# Designing a nanobody against a (p)ppGpp synthetase/hydrolase

The target sequence comes from the bifunctional (p)ppGpp synthetase/guanosine-3',5'-bis(diphosphate) 3'-pyrophosphohydrolase of a Candidatus Brocadiia bacterium: MTKFFFFSNLKNMNIEALVDLLHHGQMRKTGEPYTSHLYAVRNILIEEGINDKAILESALLHDTLEDSDITREYLSLWFGNQVAGIVEAVTKSPSWNTSYCRMKSNLSEMQLAWIKYPEAILVKMADRLHNLRTIQGLPPHKWPLYLEETKTHLLPLFSQIMNNRLVRCLSFLAVMESLLSKLQQEIKKIEKSF

The starting nanobody, numbered sequentially like the target: QVQLQESGGGLVQAGGSLRLSCAASGNINSSYAMGWYRQAPGKEREFVAGIRGDETRYADSVKGRFTISRDNAKNTVYLQMNSLKPEDTAVYYCAAADLAKLGLYWGQGTQVTVSS

Co-folded model of the target and the binder:
Amino acid sequence: MTKFFFFSNLKNMNIEALVDLLHHGQMRKTGEPYTSHLYAVRNILIEEGINDKAILESALLHDTLEDSDITREYLSLWFGNQVAGIVEAVTKSPSWNTSYCRMKSNLSEMQLAWIKYPEAILVKMADRLHNLRTIQGLPPHKWPLYLEETKTHLLPLFSQIMNNRLVRCLSFLAVMESLLSKLQQEIKKIEKSF
Amino acid sequence: QVQLQESGGGLVQAGGSLRLSCAASGNINSSYAMGWYRQAPGKEREFVAGIRGDETRYADSVKGRFTISRDNAKNTVYLQMNSLKPEDTAVYYCAAADLAKLGLYWGQGTQVTVSS
Repeated sequence: MTKFFFFSNLKNMNIEALVDLLHHGQMRKTGEPYTSHLYAVRNILIEEGINDKAILESALLHDTLEDSDITREYLSLWFGNQVAGIVEAVTKSPSWNTSYCRMKSNLSEMQLAWIKYPEAILVKMADRLHNLRTIQGLPPHKWPLYLEETKTHLLPLFSQIMNNRLVRCLSFLAVMESLLSKLQQEIKKIEKSF
Repeated sequence: QVQLQESGGGLVQAGGSLRLSCAASGNINSSYAMGWYRQAPGKEREFVAGIRGDETRYADSVKGRFTISRDNAKNTVYLQMNSLKPEDTAVYYCAAADLAKLGLYWGQGTQVTVSS
């Protein structure tokens, strides 16, 4: 029952209504709906000047493959192959705070996915920036590990991929550079609060 | 419950054309997304074309050569495949998605073989 959707207007459902349905009842520790994070990630990209429909849709959908029964094929049928590819590439992002061995085994696969769908880098940068801006949702004893993961592992990986010849030709490279700078600034801000 | 049956596959020479059909049993309305996927031996299944309402989408590899269309009166979706190439050889699967169920219904597949 809870996996099924009974709205009569499904033909013209916008992406926000779908996202609200998929995450219904899911909350952040600060008490707002989980979807507020997804909208904030999209808004960060809009504020940086991103207008591309596929990138903005992918920002809203970036947790669906991880958090729901939705498949890549479902995403491609509804939103197209570019959105499905971006969301899949974001889903392949490494997590150093859960398993270092798992991260090592998937690193080359992740790098290939991000080179194929470099829009995933934009989405991941905006996602991480929002999480840093809302770091008070984590217990304070976890802040140093989260900052270390970002500063020591994730940002160097972004920089490495941004030096790839195919990525350096992209029209949104300047946005990646702006977001990287904002991520660095946010880390320094949090470190000063220690 | 929805069942999907593909037809129209076969052997064709490179440069030729085929039209695939996918008949749906059950009550499929215009709110369903429907489309085609294909899988060559030893490769992953890949998206080919989709239709939702009046909106169509195509994989880059088939854009300009393939056309998807829908006849709601017959509960049937079509894939017109023109200028076929040997790399189009695959089993073609019809798929349908109902947003309310958050999943896909699949057909059993129809073989398309393009000879050089």

All structures and outcomes here are computed rather than measured, with each effect judged by comparing predicted interfaces.

## Trial 1: Y32G and L102K

Q: The binder's Y32, in CDR1, has no steady contact, while its L102, in CDR3, rests against target L22 and I70. What do glycine and lysine do in their places?

A: Together they are predicted to boost binding, and this becomes the working design. K102 keeps both contacts and adds a hydrogen bond to the backbone of L22, while G32 grazes target F7. The pose shifts: binder Y37 trades its hydrogen bond to target S76 for contact with L77, and binder L99 reaches target L21. Lysine's greasy stem and polar tip may suit this spot, but neither mutation can claim the credit alone.

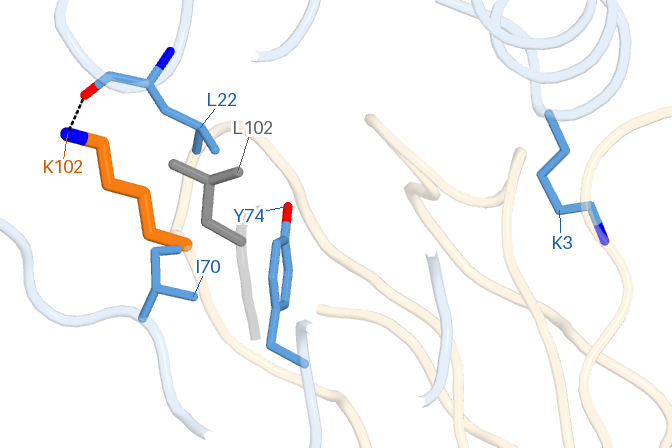
L102K near target L22 and I70, with the old side chain in gray, the new one in orange and target residues in blue. The close-ups each come from a single predicted structure, whose polar contacts are dashed; the discussion ignores those that don't recur across predictions.

## Trial 2: L99A

Q: In CDR3, binder L99 lies against target M13, L18 and L21. What happens when it shrinks to alanine?

A: The mutation is predicted to be harmless, and the working design stays as it is. A99 touches target W78 instead, so leucine's reach into that hydrophobic patch seems dispensable.

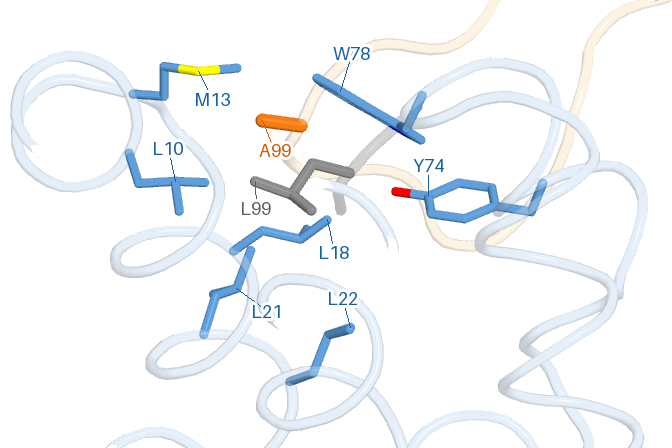
L99A among target M13, L18, L21 and W78.

## Trial 3: G50W and E55V

Q: In CDR2, binder G50 brushes target L77, and binder E55 forms a salt bridge with target K53. How do tryptophan and valine fare?

A: The pair is predicted to diminish binding sharply and is dropped. The complex can no longer be placed reliably. Tryptophan may crowd L77, and valine cannot form the salt bridge; either could be responsible.

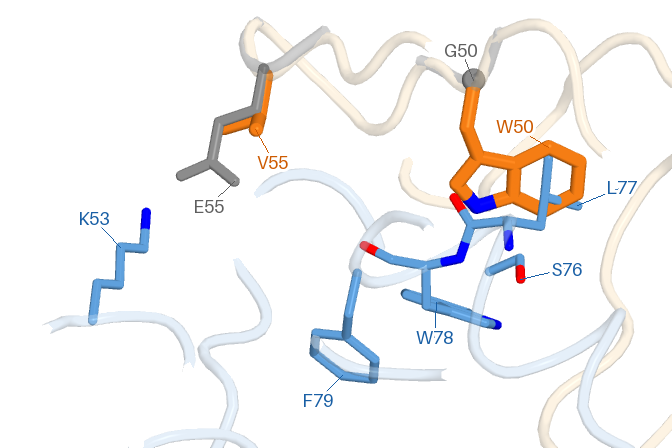
G50W and E55V overlaid on the earlier pose, near target K53 and L77.

## Trial 4: N29D

Q: Binder N29, in CDR1, makes no lasting contact with the target. Does a negative charge here matter?

A: Predicted binding hardly changes, and the mutation is not kept. D29 also lacks a steady partner, which probably explains the indifference.

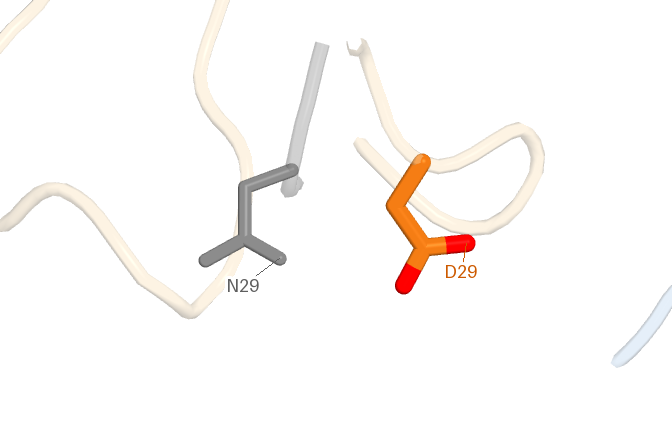
N29D, with the old binder overlaid on the new pose and no target residue close enough to draw.

## Trial 5: G35R

Q: Binder G35, in CDR1, only skims target L77. What does arginine do here?

A: It is predicted to be very harmful and is discarded. No dependable pose emerges, plausibly because a long, charged side chain has no room beside the hydrophobic L77.

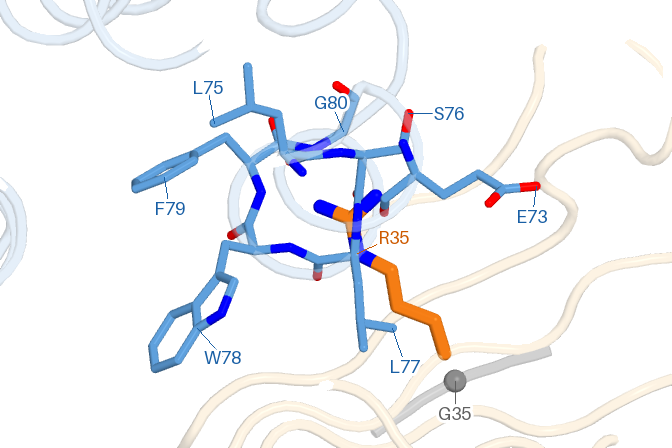
G35R overlaid on the earlier pose, near target S76, L77 and W78.

## Trial 6: G53N

Q: In CDR2, binder G53 lightly touches target K11. What comes of adding a polar side chain?

A: Asparagine is predicted to be harmless, but is not adopted. Its contact with K11 stays faint, suggesting room to spare. Elsewhere, binder K102 gains a salt bridge with target D67, to no clear benefit.

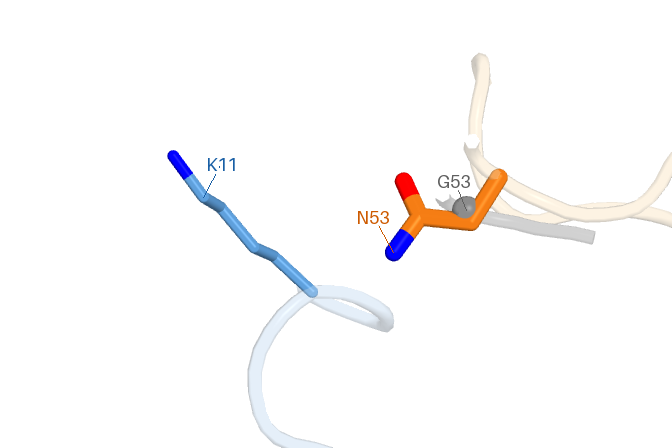
G53N beside target K11.

## Trial 7: A33R and G103T

Q: Binder A33, in CDR1, nestles against target L77 and W78, and binder G103, in CDR3, grazes target Y74. What if they become arginine and threonine?

A: Predicted binding falls steeply, so both are set aside. The binder's placement becomes uncertain. A bulky charge against two hydrophobic residues is a plausible cause, though this trial cannot clear threonine.

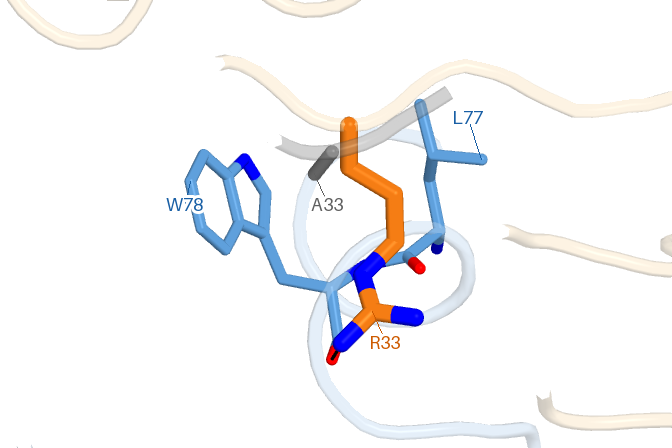
A33R beside target L77 and W78.

## Trial 8: R57K

Q: Binder R57, in CDR2, lies against target F79 and G80, hydrogen bonds to the backbone of F79 and sits near the like-charged target K53. How does lysine compare?

A: The swap is predicted to be neutral and is not kept. K57 holds the F79 and G80 contacts, shedding both the hydrogen bond and the close approach to K53, which may offset each other. Binder Y37 and K102 gain polar contacts, while binder R45 loses its salt bridge with target E73 and binder L99 slips off target L21.

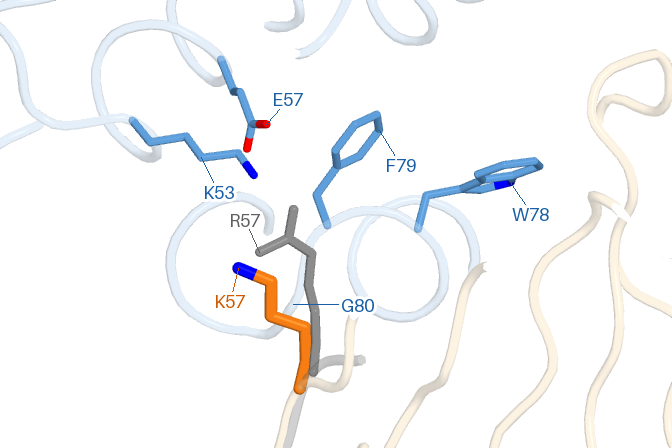
R57K near target K53, F79 and G80.

## Trial 9: R52K

Q: Also in CDR2, binder R52 leans on target W78 and hydrogen bonds to its backbone. What does the same swap do here?

A: Lysine is predicted to diminish binding greatly, and arginine stays. The variant finds no convincing pose. Since the charge is unchanged, what matters is probably arginine's flat guanidinium group, which can lie against a ring while donating hydrogen bonds.

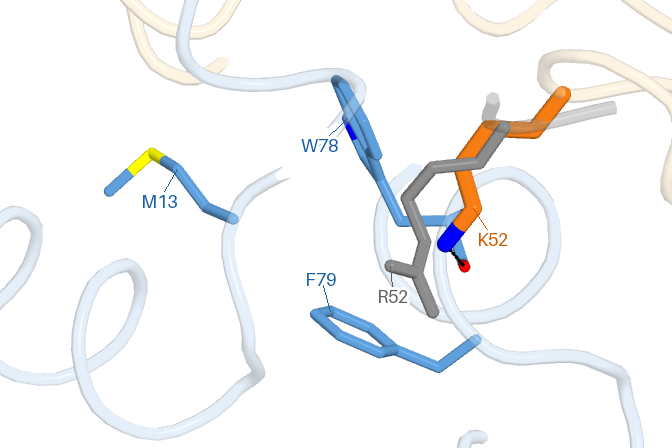
R52K near target M13, W78 and F79.

## Trial 10: G53Y and L104M

Q: Binder G53 brushes target K11, and binder L104, in CDR3, sits against target E73, Y74 and L77. What follows from tyrosine and methionine?

A: The combination is predicted to be harmless, leaving the working design unchanged. Y53 makes fuller contact with K11, and M104 keeps leucine's partners. Flexible, hydrophobic methionine appears to be a fair substitute.

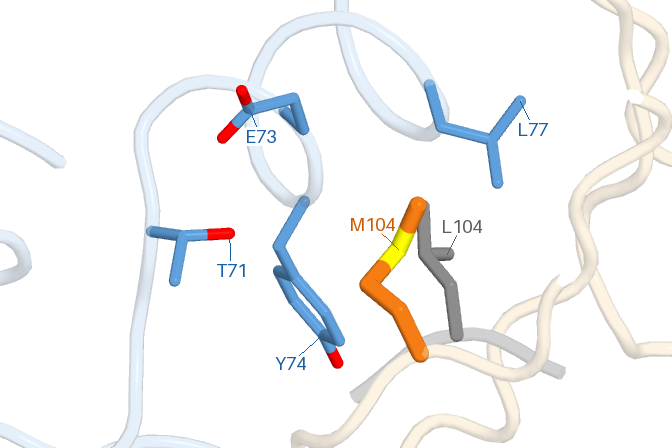
L104M against target E73, Y74 and L77.

## Trial 11: A33W

Q: Binder A33 touches target L77 and W78. How does a large aromatic side chain fare in its place?

A: Tryptophan is predicted to be severely harmful and is rejected. No trustworthy pose remains. With no charge added and nothing else changed, size is the likely problem.

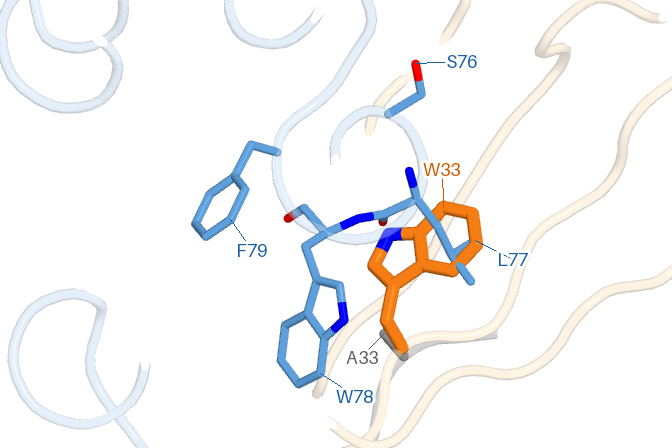
A33W overlaid on the earlier pose, near target L77 and W78.

## Trial 12: A33K and L104F

Q: Binder A33 and L104 both touch target L77, with A33 also meeting W78 and L104 meeting E73 and Y74. What about lysine and phenylalanine?

A: This pair is predicted to diminish binding substantially and is not carried forward. Both residues keep their partners, and binder Y37 regains its hydrogen bond to target S76. However, the salt bridges from binder R45 and E55 to target E73 and K53 vanish, as does binder L99's contact with target L21. Extra bulk may disturb the fit; K33 is suspect given the earlier trials, but F104 could contribute.

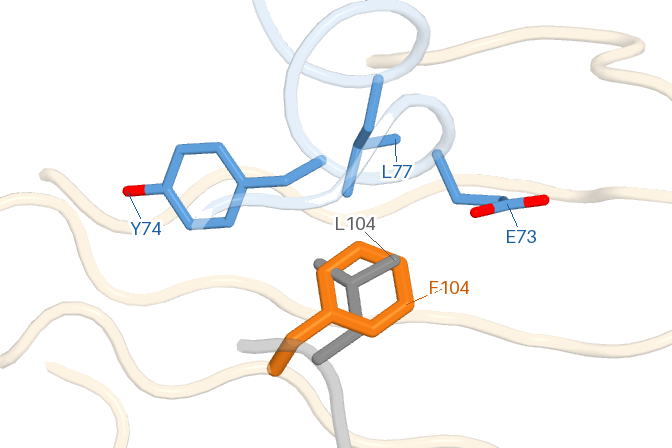
L104F against target E73, Y74 and L77.

## Trial 13: G103K

Q: Binder G103 makes only glancing contact with target Y74. What does lysine do there?

A: The mutation is predicted to be helpful and joins the working design. K103 itself still only grazes Y74, but binder D98 gains a backbone hydrogen bond to that residue. Replacing a flexible glycine may settle CDR3 into a more suitable shape.

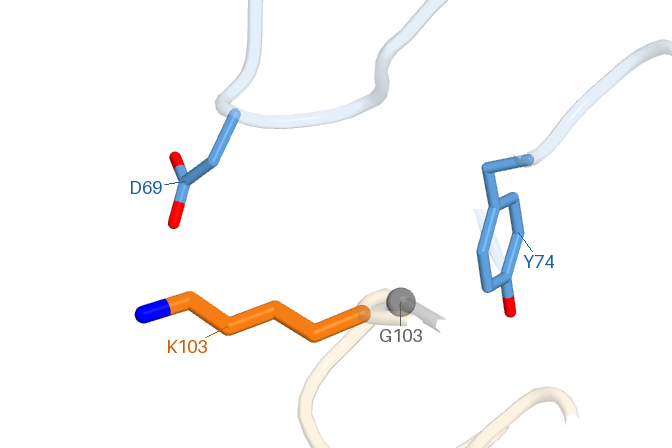
G103K near target D69 and Y74.

## Trial 14: G35V and D54Y

Q: Binder G35 skims target L77, and binder D54, in CDR2, forms a salt bridge with target K11. How do valine and tyrosine compare?

A: A large loss of binding is predicted, and neither is kept. The pose becomes unreliable. Even valine may be too big at position 35, but the removal of D54's charge could also be to blame.

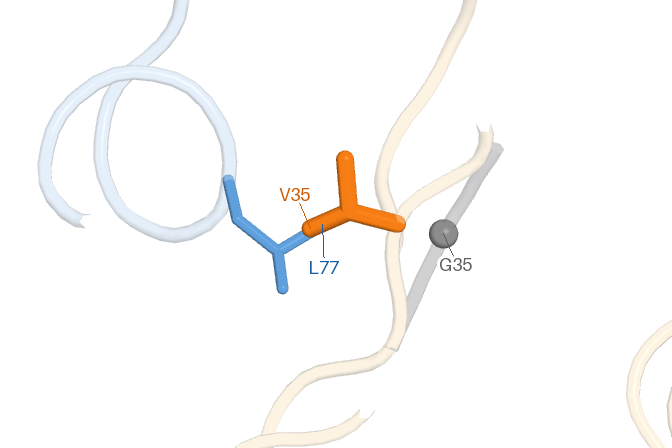
G35V overlaid on the earlier pose, beside target L77.

## Trial 15: A33V and R57Q

Q: Binder A33 meets target L77 and W78, while binder R57 rests on target F79 and G80. What happens with valine and glutamine?

A: The two are predicted to be harmless, and the working design stands. Both preserve those contacts, and binder L99 picks up target M13. Position 33 apparently allows a little hydrophobic growth, and position 57 seems not to need a charge.

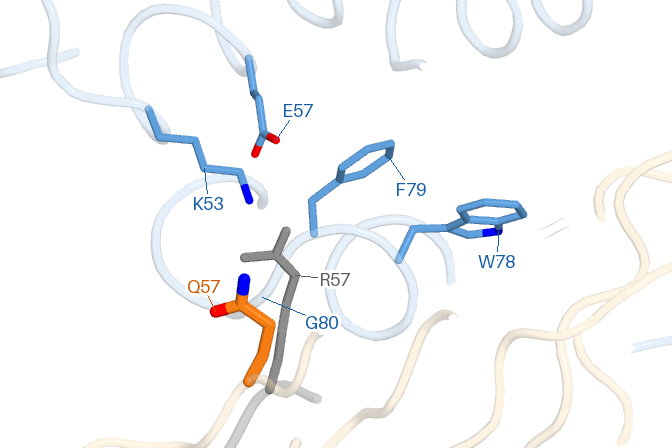
R57Q near target K53, F79 and G80.

## Trial 16: R57N and L99A

Q: Binder R57 touches target F79 and G80, and binder L99 now touches target L18 and W78. What if both get shorter?

A: The pair is predicted to boost binding and enters the working design. N57 keeps F79 and G80, A99 keeps only W78, and binder R52 gains contact with F79. Smaller side chains may let the loops settle closer around W78 and F79. L99A was neutral in an earlier background and R57N is never tried alone, so the credit stays shared.

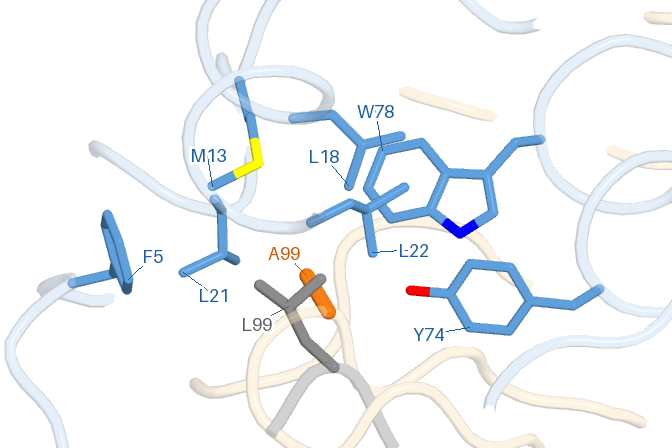
L99A near target L18, Y74 and W78.

## Trial 17: R52Y and A95M

Q: Binder R52 lies against target W78 and F79 and hydrogen bonds to the W78 backbone, while binder A95, at the base of CDR3, grazes target L77. How do tyrosine and methionine fare?

A: They are predicted to be strongly harmful and are left out. The complex has no well-defined pose. Losing R52 fits the lysine result, although methionine might also crowd L77.

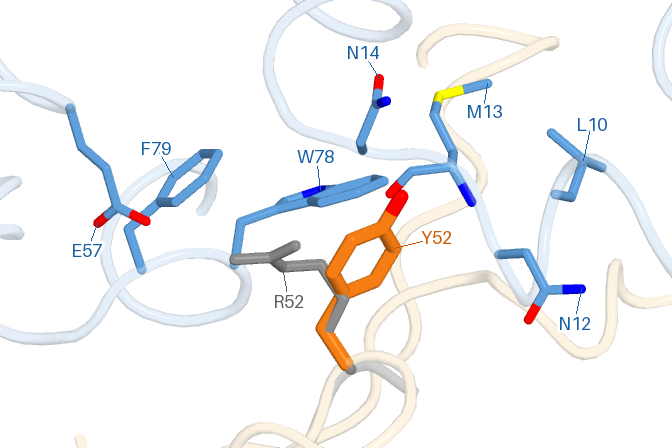
R52Y overlaid on the earlier pose, near target M13, W78 and F79.

## The final design

The best design is the one from trial 16, carrying Y32G, R57N, L99A, L102K and G103K. It has a confidently modelled interface and is predicted to bind far better than the starting nanobody.

Its sequence is: QVQLQESGGGLVQAGGSLRLSCAASGNINSSGAMGWYRQAPGKEREFVAGIRGDETNYADSVKGRFTISRDNAKNTVYLQMNSLKPEDTAVYYCAAADAAKKKLYWGQGTQVTVSS

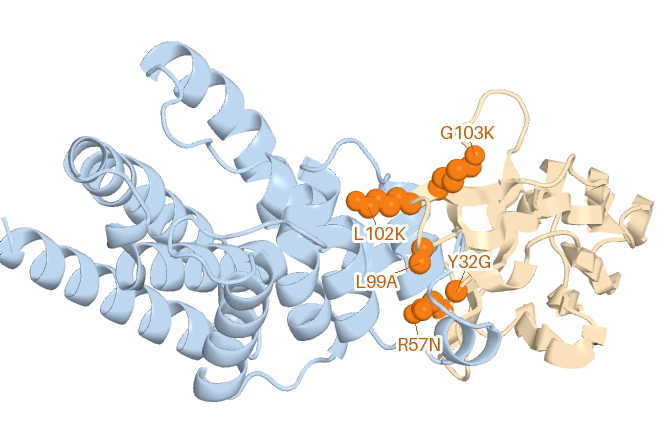
The final complex, with the target in pale blue, the binder in pale orange and side chains that differ from the start as orange spheres.

## What this target wants from a binder

The predictions favor a close fit around the target's helical stretch from E73 to F79. Binder A33, A97 and A99 offer small hydrophobic surfaces to W78, while Y37, F47, L104 and W106 cover the neighboring helix face, including E73 and L77. Position 33 suits alanine and appears to accept valine; position 104 suits leucine and appears to accept methionine.

Among polar residues, the clearest preference is for arginine at binder position 52, against target W78 and F79. The favored design also has a short, neutral N57 beside target F79 and G80, K102 hydrogen bonding to the backbone of target L22, and lysine rather than glycine at 103. Salt bridges from binder R45, D54 and E55 to target E73, K11 and K53 look worth preserving, though none is tested in isolation. Binder positions 29 and 53 seem forgiving.

Above all, the predictions argue against adding bulk near target L77 and W78. Tryptophan at binder position 33 and arginine at 35 are each predicted to be very harmful alone, and paired trials suggest similar caution at 50 and 95.